# Designing a nanobody against a Collinsella helix-turn-helix protein

The target is a helix-turn-helix domain protein from Collinsella.

Target sequence: METTLYIDVCQRLGNTVRCWRVDNGFNKIDFCLMARISRPLLDKIESGQANVTISTLARLAEAMDMDVPDLFL

Starting nanobody, numbered sequentially along the chain: QVQLQESGGGLVQAGGSLRLSCAASGTDEPPDIMGWYRQAPGKERELVAGIDDDGYTSYADSVKSRFTISRDNAKNTVYLQMNSLKPEDTAVYYCAAIADGEASGFYWGQGTQVTVSS

Predicted structure:
Amino acid sequence: METTLYIDVCQRLGNTVRCWRVDNGFNKIDFCLMARISRPLLDKIESGQANVTISTLARLAEAMDMDVPDLFL
Amino acid sequence: QVQLQESGGGLVQAGGSLRLSCAASGTDEPPDIMGWYRQAPGKERELVAGIDDDGYTSYADSVKSRFTISRDNAKNTVYLQMNSLKPEDTAVYYCAAIADGEASGFYWGQGTQVTVSS
């Protein structure tokens, strides 16, 4: 069963990624290629529905020039 | 594992055209995103064009309107039609692919040389 915290964490990640991508002028293909993630994974992330690996968090943080905790603010 | 094989490079005069192909193997399903990068001598590898499995595309500003990316999912192949070529398009062109999932793989081809003479 998914907890309220789990849902909130996924949504925070999704909002951060989507807002950063749009604010920096990336379409989804450009972002996927830069962060080296698939389009279905990006769609799940941005909709707040993805349970991602630590490897994926690291790729996102590096692509966005952030620390991993900043992905969840 | 996805394996990528580029073809179609060569020498062409400025203003000319080339069509690059990249065949993906090692999987029954098409890669999620395929694209082309290029690297000129002494420069960093840069994204040229990308296409996803729904047909959405993206292009670098420097090639917009001159290059067209397309794909044939039945053949697991991506194409780059390069028109109105300029000497500054001279580079090794690399195919790239992103395969499925959260632990998705990112794969490179070995590259094909494109040389545009003035």
């Amino acid at each position: 069963m998914e907890t309220t915290l789990y849902i909130d964490v996924c949504q925070r990640l999704g909002n951060t990624v989507r807002c950063w991508r749009v604010d920096n002028g990336f379409n989804k293909i450009d972002f996927c290629l830069m962060a080296r993630i698939s389009r279905p994974l990006l769609d799940k992330i941005e909709s707040g529905q993805a349970n991602v690996t630590i490897s994926t968090l690291a790729r996102l943080a590096e692509a966005m020039d952030m620390d991993v905790p900043d992905l969840f603010l | 594992q996805v394996q990528l094989q580029e073809s179609g490079g060569g020498l062409v005069q400025a203003g000319g055209s080339l069509r690059l192909s990249c065949a993906a193997s090692g999987t029954d399903e098409p890669p999620d995103i395929m694209g082309w990068y290029r690297q000129a001598p002494g420069k960093e590898r840069e994204l040229v064009a990308g296409i996803d499995d729904d047909g959405y595309t993206s292009y670098a500003d420097s090639v917009k309107s001159r290059f067209t990316i397309s794909r044939d999912n039945a053949k697991n192949t991506v194409y780059l039609q390069m028109n109105s070529l300029k000497p500054e398009d001279t580079a090794v062109y690399y195919c790239a692919a992103i395969a499925d999932g959260e632990a998705s793989g990112f794969y490179w081809g070995q590259g094909t040389q494109v040389t545009v003479s003035s």

All structures and binding changes here are computational predictions, not measurements.

## Candidate 1: I33F+G50T

Our model estimates that I33F+G50T greatly diminishes binding relative to the starting design, which remains our reference. In that design, binder Ile33 in CDR1 rests against Cys32 and Leu33 on a target helix, while Gly50 in CDR2 grazes target Ile29 and Leu33. The candidate cannot be placed reliably on the target. Both mutations add bulk beside the same helix, so crowding is plausible, but we cannot assign it to either one.

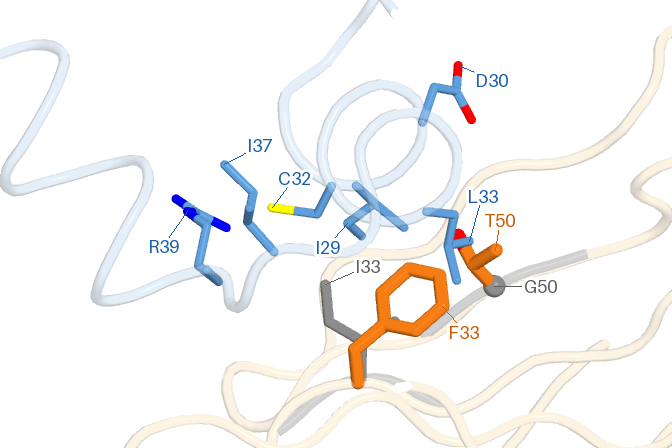
I33F+G50T laid onto the reference pose near target Ile29, Cys32 and Leu33, with old side chains gray, new ones orange and target residues blue. In every panel, a dashed line is a polar contact in that particular model; the text follows the consensus of the predictions, so the two can differ.

## Candidate 2: P30I

When P30I is modeled, the complex is essentially unaffected, and the reference stands. Binder position 30 lies in CDR1 and makes no lasting contact with the target as either proline or isoleucine. A larger hydrophobic side chain presumably gains little when it has no target surface to cover.

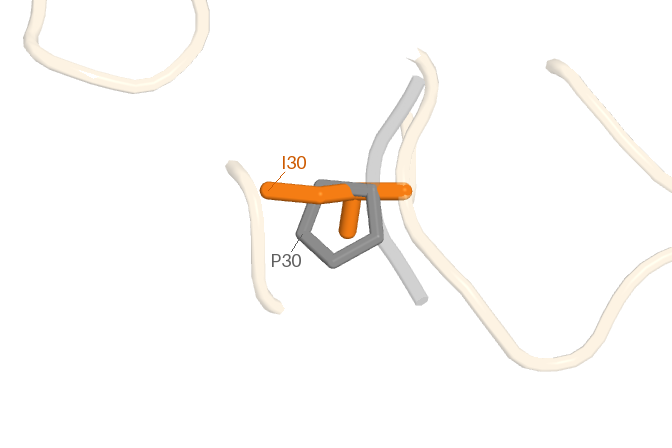
P30I, with no target residue near enough to be drawn.

## Candidate 3: I33Q

The prediction for I33Q is strongly unfavorable, so we discard it. Isoleucine gives the binder a branched hydrocarbon surface against target Cys32 and Leu33; with glutamine, no dependable binding arrangement emerges. This single mutation isolates position 33 as sensitive. A likely reason is that an amide must shed water to sit here and finds few hydrogen-bond partners in return.

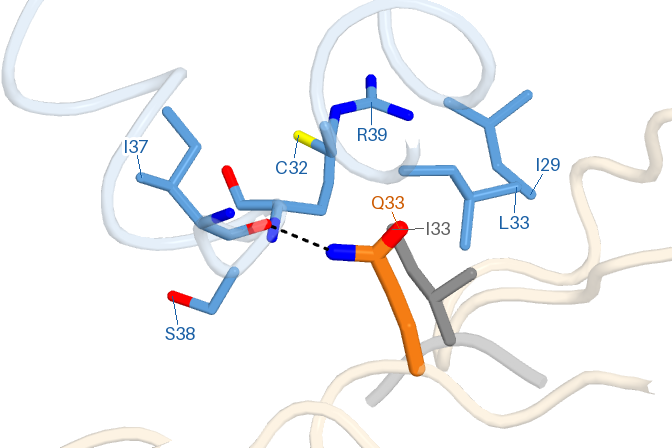
I33Q beside target Cys32, Leu33 and Ile37.

## Candidate 4: E102P+S104N

Our model estimates that E102P+S104N leaves binding about the same, and neither CDR3 mutation is kept. Binder Glu102 lies against target Leu41 and Val52, and its backbone hydrogen-bonds to target Arg59. Pro102 loses these contacts, while binder position 104 has no stable partner before or after. The contacts do not explain why the loss costs so little.

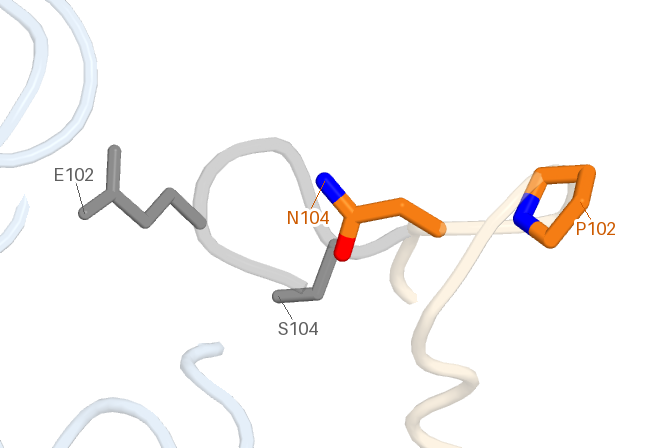
E102P+S104N, with the old binder laid onto the new pose and no target residue within drawing range.

## Candidate 5: S58R+I98Y

When S58R+I98Y is modeled, the complex is severely destabilized, and the reference holds. Binder Ser58 in CDR2 hydrogen-bonds to target Asn27 and Asp30 and touches Ile29. Binder Ile98 in CDR3 nestles among target Cys32, Leu33, Arg36, Ile37 and Ser38. The candidate has no trustworthy pose from which to read new contacts. Either larger side chain could overfill a closely fitted site, even though arginine might seem a natural partner for target Asp30.

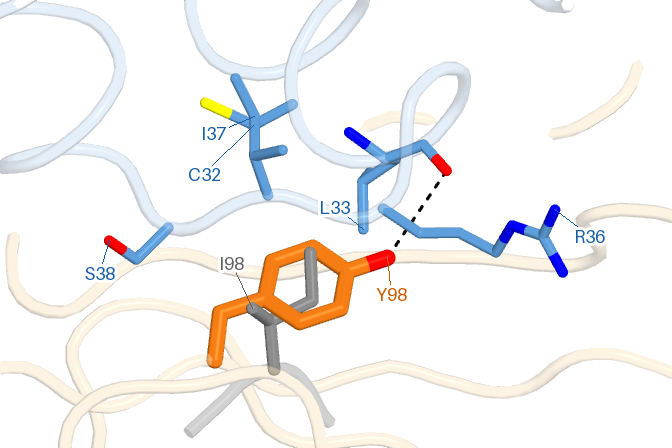
I98Y among target Cys32, Leu33, Arg36, Ile37 and Ser38.

## Candidate 6: I51F+D52E

For I51F+D52E, the predicted effect is unfavorable, and we set the pair aside. In the binder's CDR2, Ile51 only brushes target Ile29, whereas Asp52 leans on Ile29 and forms a salt bridge with target Arg39. The mutant's placement is uncertain. Glutamate keeps the charge but adds a methylene group, which may spoil the bridge's geometry; the bulky phenylalanine could equally be responsible.

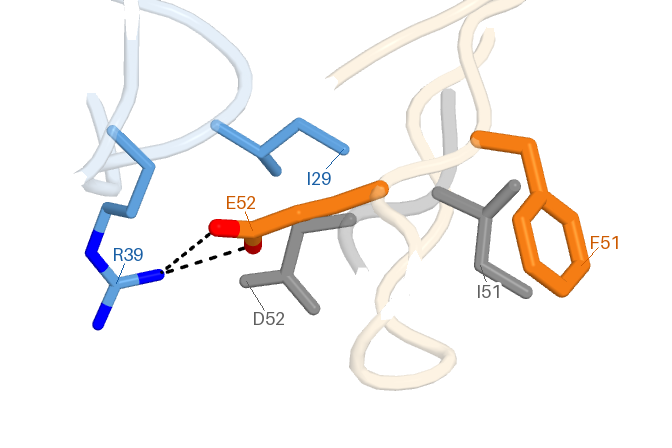
I51F+D52E with target Ile29 and Arg39.

## Candidate 7: I33Y+Y56Q

Our model estimates that I33Y+Y56Q sharply weakens binding, so the reference is unchanged. The pair replaces binder Ile33, the partner of target Cys32 and Leu33, and Tyr56 in CDR2, which scarcely reaches target Ile29. No convincing complex results. As in candidate 1, an aromatic ring at position 33 may be too large, although a second mutation again clouds the comparison.

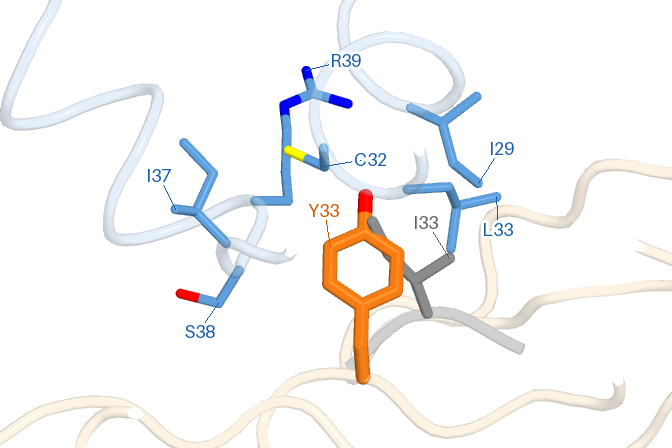
I33Y near target Ile29, Cys32 and Leu33.

## Candidate 8: F106V

When F106V is modeled, the stability of the complex hardly changes, and we retain phenylalanine. Either side chain at this CDR3 position lies against target Arg36. Elsewhere, binder Asp100 gains a hydrogen bond to target Ser38, and binder Ile98 loses contact with target Cys32. These shifts may offset each other, and the Arg36 contact does not appear to require a ring.

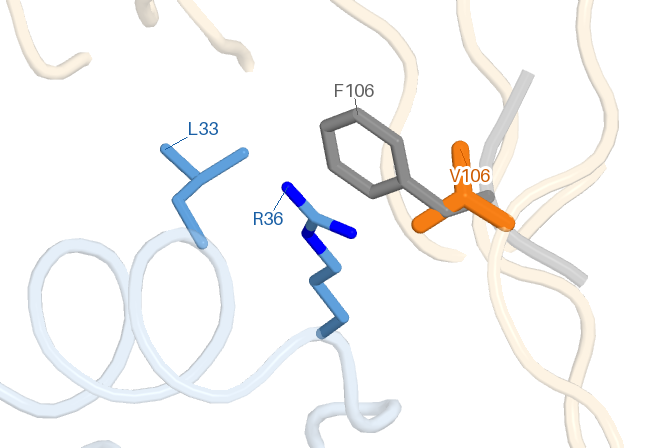
F106V with target Leu33 and Arg36.

## Candidate 9: S58W+A99G+G101D+F106P

The computed effect of S58W+A99G+G101D+F106P is highly unfavorable, and none of the mutations is kept. Tryptophan removes the binder hydroxyl suited to target Asn27 and Asp30. In CDR3, Ala99 has no regular partner, Gly101 skims target Ser38, and Phe106 meets target Arg36. The candidate finds no reliable pose. Bulk at position 58 is again a suspect, but moving glycines and adding proline could also reshape CDR3.

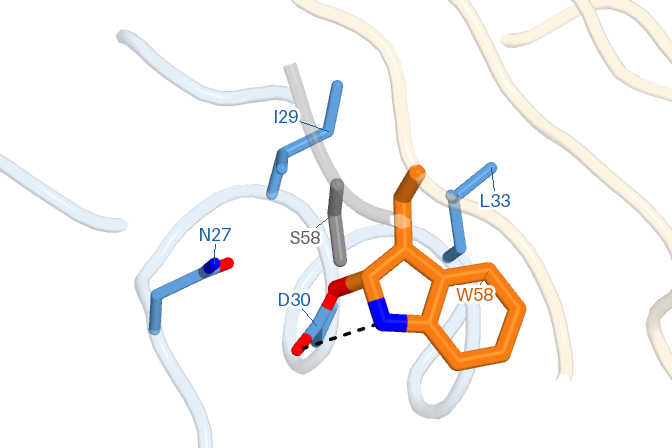
S58W near target Asn27, Ile29, Asp30 and Leu33.

## Candidate 10: G101S

Our model estimates that G101S makes no appreciable difference to binding, so the reference stays. Binder Gly101 has only a glancing contact with target Ser38, and serine makes no persistent contact. This CDR3 position seems peripheral enough to accept a small side chain.

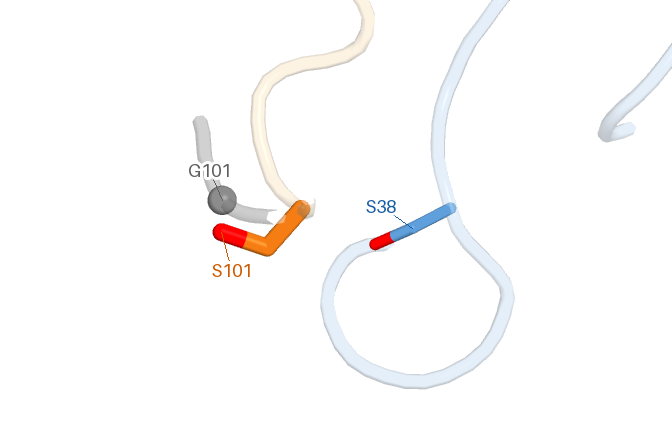
G101S beside target Ser38.

## Candidate 11: I33V+G101S

When I33V+G101S is modeled, the complex is destabilized, and we reject the pair. Valine shortens the binder side chain facing target Cys32 and Leu33, while serine replaces the glycine near target Ser38. The new pose is too uncertain to interpret. Since G101S alone is about neutral, suspicion falls on reduced packing by Val33 in this background, or on the combination.

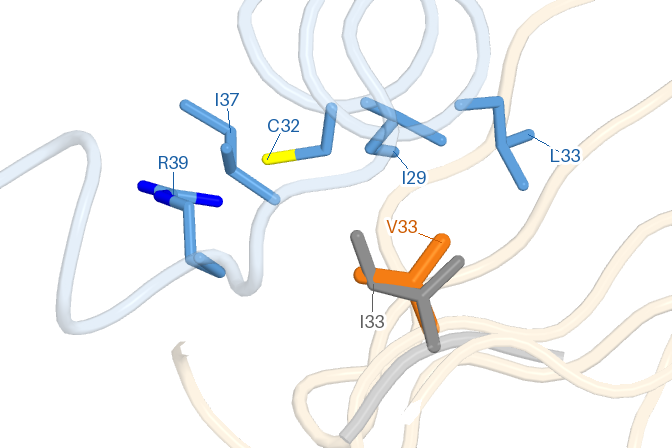
I33V near target Cys32, Leu33 and Ile37.

## Candidate 12: I33V+Y56D+I98V+A99L

The prediction for I33V+Y56D+I98V+A99L is favorable, and this candidate becomes the reference. Binder Val33 preserves the contacts with target Cys32 and Leu33. Val98 gives up target Cys32 but keeps Leu33, Arg36, Ile37 and Ser38. Asp56 brushes target Ile29, as tyrosine does, and now also Arg39, whose positive charge may attract it. Binder position 99 still lacks a steady partner.

Notice that I33V appears in both a losing and a winning candidate. Its companions may compensate for it or change how it fits, but no single mutation can take the credit.

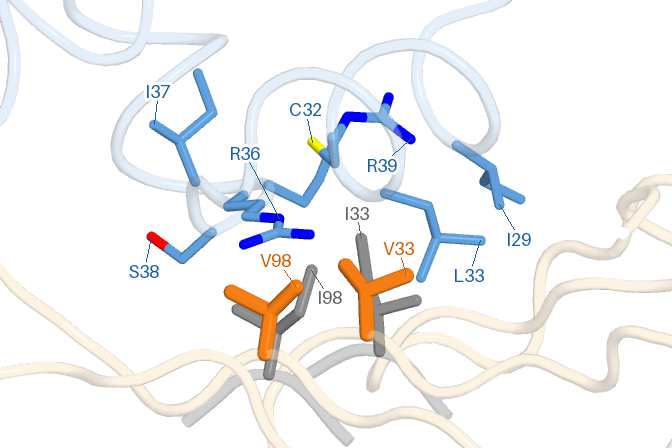
I33V+I98V with target Cys32, Leu33, Arg36, Ile37 and Ser38.

## Candidate 13: G35Q+D52N

Our model estimates that G35Q+D52N greatly reduces binding compared with the new reference, so both are dropped. Binder Gly35 in CDR1 just reaches target Leu33, and Asp52 pairs with target Arg39. The mutant has no well-defined placement. Asparagine has roughly the shape of aspartate but lacks the charge for a salt bridge, and glutamine may need room that glycine does not. Either could explain the loss.

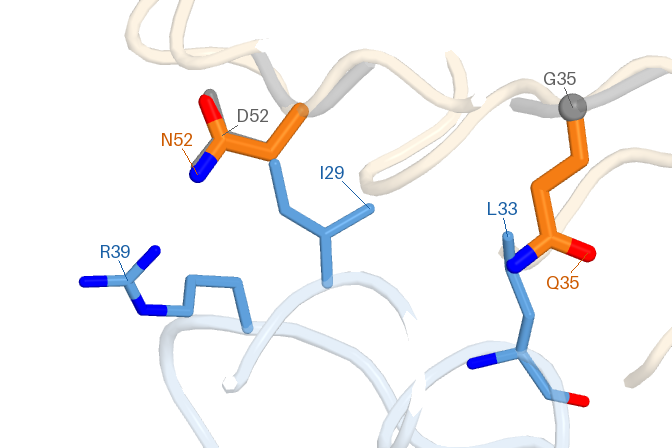
G35Q+D52N laid onto the reference pose, with target Ile29, Leu33 and Arg39.

## Candidate 14: P31M+A103G

When P31M+A103G is modeled, the complex is stabilized, and both mutations enter the reference. Binder position 31 in CDR1 has no sustained target contact before or after. In CDR3, Ala103 has none either, while Gly103 lightly touches target Arg59. So faint a contact hardly explains the gain. Both mutations allow more backbone freedom, which might help the loops settle.

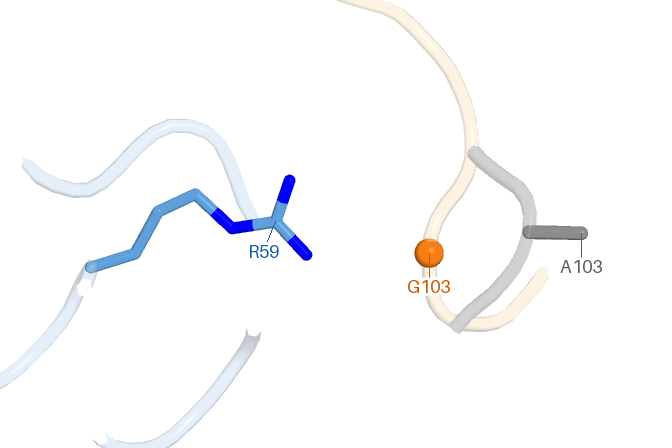
A103G with target Arg59.

## Candidate 15: V33Y+V98N

For V33Y+V98N, the modeled effect is very unfavorable, and both valines stay. In the current reference, binder Val33 contacts target Cys32, Leu33 and Arg39, while Val98 sits along target Arg36, Ile37 and Ser38. No credible pose emerges once they are replaced. The result fits a preference for compact aliphatic residues at these positions, although we cannot separate the ring's bulk from the amide's polarity.

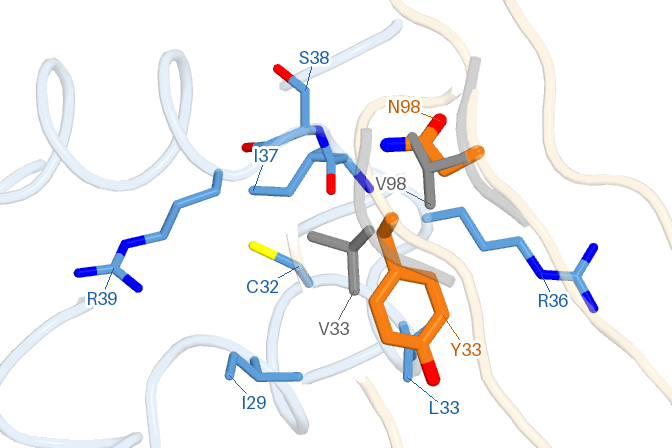
V33Y+V98N laid onto the reference pose, near target Cys32, Leu33 and Arg36 through Arg39.

## Candidate 16: D52E+F106L

Our model estimates that D52E+F106L weakens binding substantially, and the reference stands. The mutations alter binder Asp52, which engages target Ile29 and Arg39, and Phe106, which rests on target Arg36. The candidate's own contacts cannot be assigned with confidence. Position 106 tolerates valine in candidate 8, whereas D52E also accompanies a loss in candidate 6. The longer acid is therefore the likelier cause, though it is not tested alone.

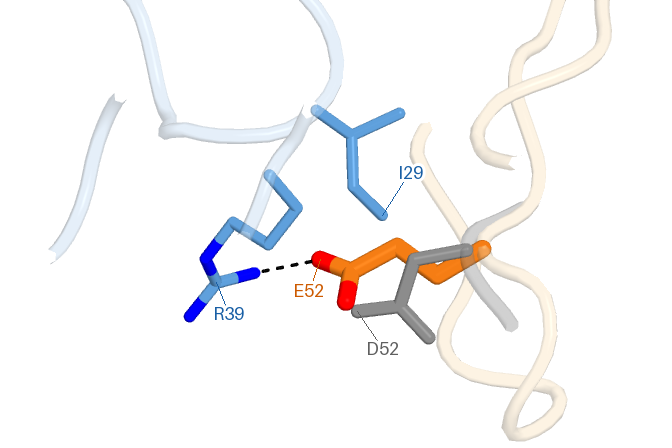
D52E beside target Ile29 and Arg39.

## Candidate 17: G50L+I51N

When G50L+I51N is modeled, the complex is strongly destabilized, so we keep neither mutation. Binder Gly50 and Ile51 both graze target Ile29, and Gly50 also approaches target Leu33. The mutant does not settle into a clear pose. As in candidate 1, a side chain at position 50 may crowd the target helix; alternatively, polar Asn51 may disturb the nanobody's own packing.

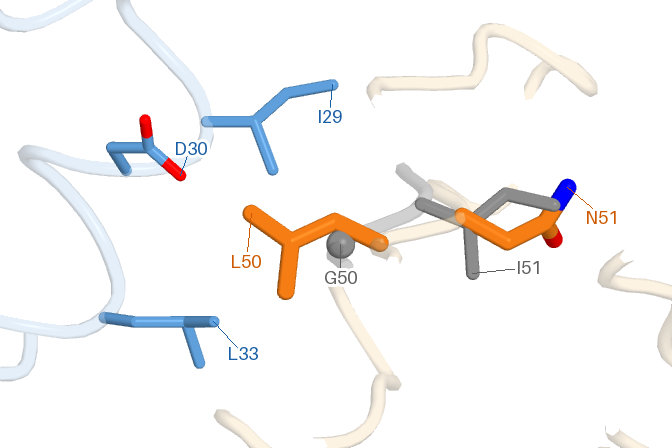
G50L+I51N near target Ile29, Asp30 and Leu33.

## Candidate 18: S104Q+G105D

The computed effect of S104Q+G105D is favorable, and the pair joins the reference. Binder Ser104 in CDR3 only skims target Arg59. Gln104 hydrogen-bonds to both the backbone and side chain of target Ser38, lies against Leu41, and uses its own backbone to bond with Arg59. Binder Asp100 also gains a hydrogen bond to target Ser38 and packs against Ser38 and Pro40.

Binder position 105 has no stable contact as either residue. Glutamine's reach and amide thus offer the most visible explanation, but Asp105 may contribute by shaping the loop.

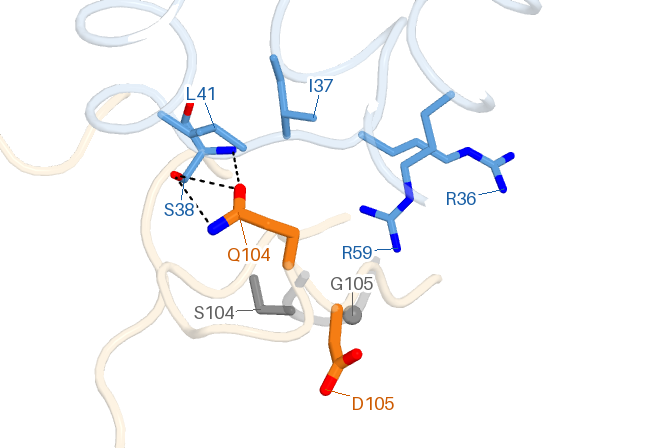
S104Q+G105D with target Ser38, Leu41 and Arg59.

## Candidate 19: E102P

Our model estimates that E102P boosts binding, and it is carried forward. In this background, neither Glu102 nor Pro102 of the binder holds a target contact, and binder Asp100 loses its contact with target Pro40. The contacts do not account for the gain, though proline may stiffen CDR3 in a useful shape. Compare candidate 4, where the same mutation, paired with S104N, removes existing contacts and brings no net benefit.

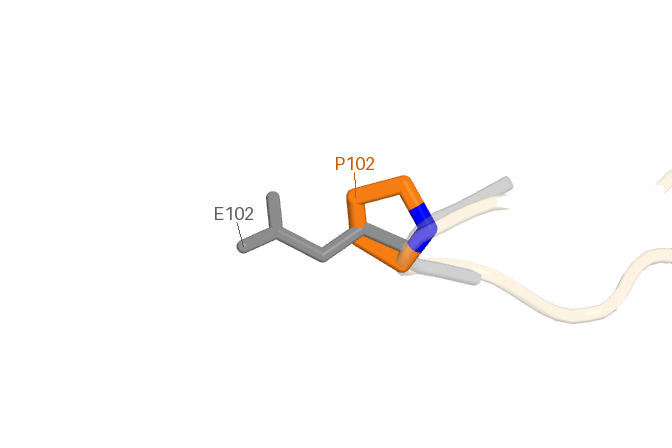
E102P, with no target residue close enough to show.

## What the target wants from a binder

Candidate 19 is the best design overall, with a confidently modeled interface and far better predicted binding than the start. It carries P31M+I33V+Y56D+I98V+A99L+E102P+A103G+S104Q+G105D.

Final sequence: QVQLQESGGGLVQAGGSLRLSCAASGTDEPMDVMGWYRQAPGKERELVAGIDDDGDTSYADSVKSRFTISRDNAKNTVYLQMNSLKPEDTAVYYCAAVLDGPGQDFYWGQGTQVTVSS

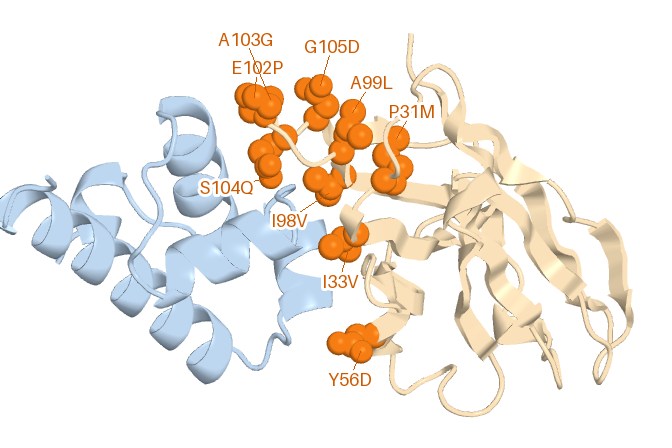
The whole final complex, with the target pale blue, the binder pale orange and side chains that differ from the start as orange spheres.

The predictions favor compact, branched hydrophobic residues at binder positions 33 and 98. In the final design, Val33 covers target Cys32 and Leu33, and Val98 meets the target loop from Arg36 to Ser38. Whether valine improves on isoleucine appears to depend on the accompanying mutations. Framework Leu47 adds packing against target Asp30 and Leu33, and Phe106 rests on target Arg36, where valine serves about equally in the starting background.

Around this patch, the predictions favor polar side chains of suitable length. The binder's short, acidic Asp52 pairs with target Arg39, and its small Ser58 bonds to target Asn27 and Asp30. In CDR3, Asp100 and the longer Gln104 converge on target Ser38, with Gln104 also reaching Leu41 and Arg59. Pro102 is favored in this final loop despite having no steady contact.

The changes to avoid are aromatic or amide side chains at binder positions 33 and 98, added bulk at Gly35, Gly50 or Ser58, and lengthening or neutralizing Asp52. Apart from I33Q, these warnings come from combined mutations, so they describe what the predictions tend to disfavor without establishing the cost of each change.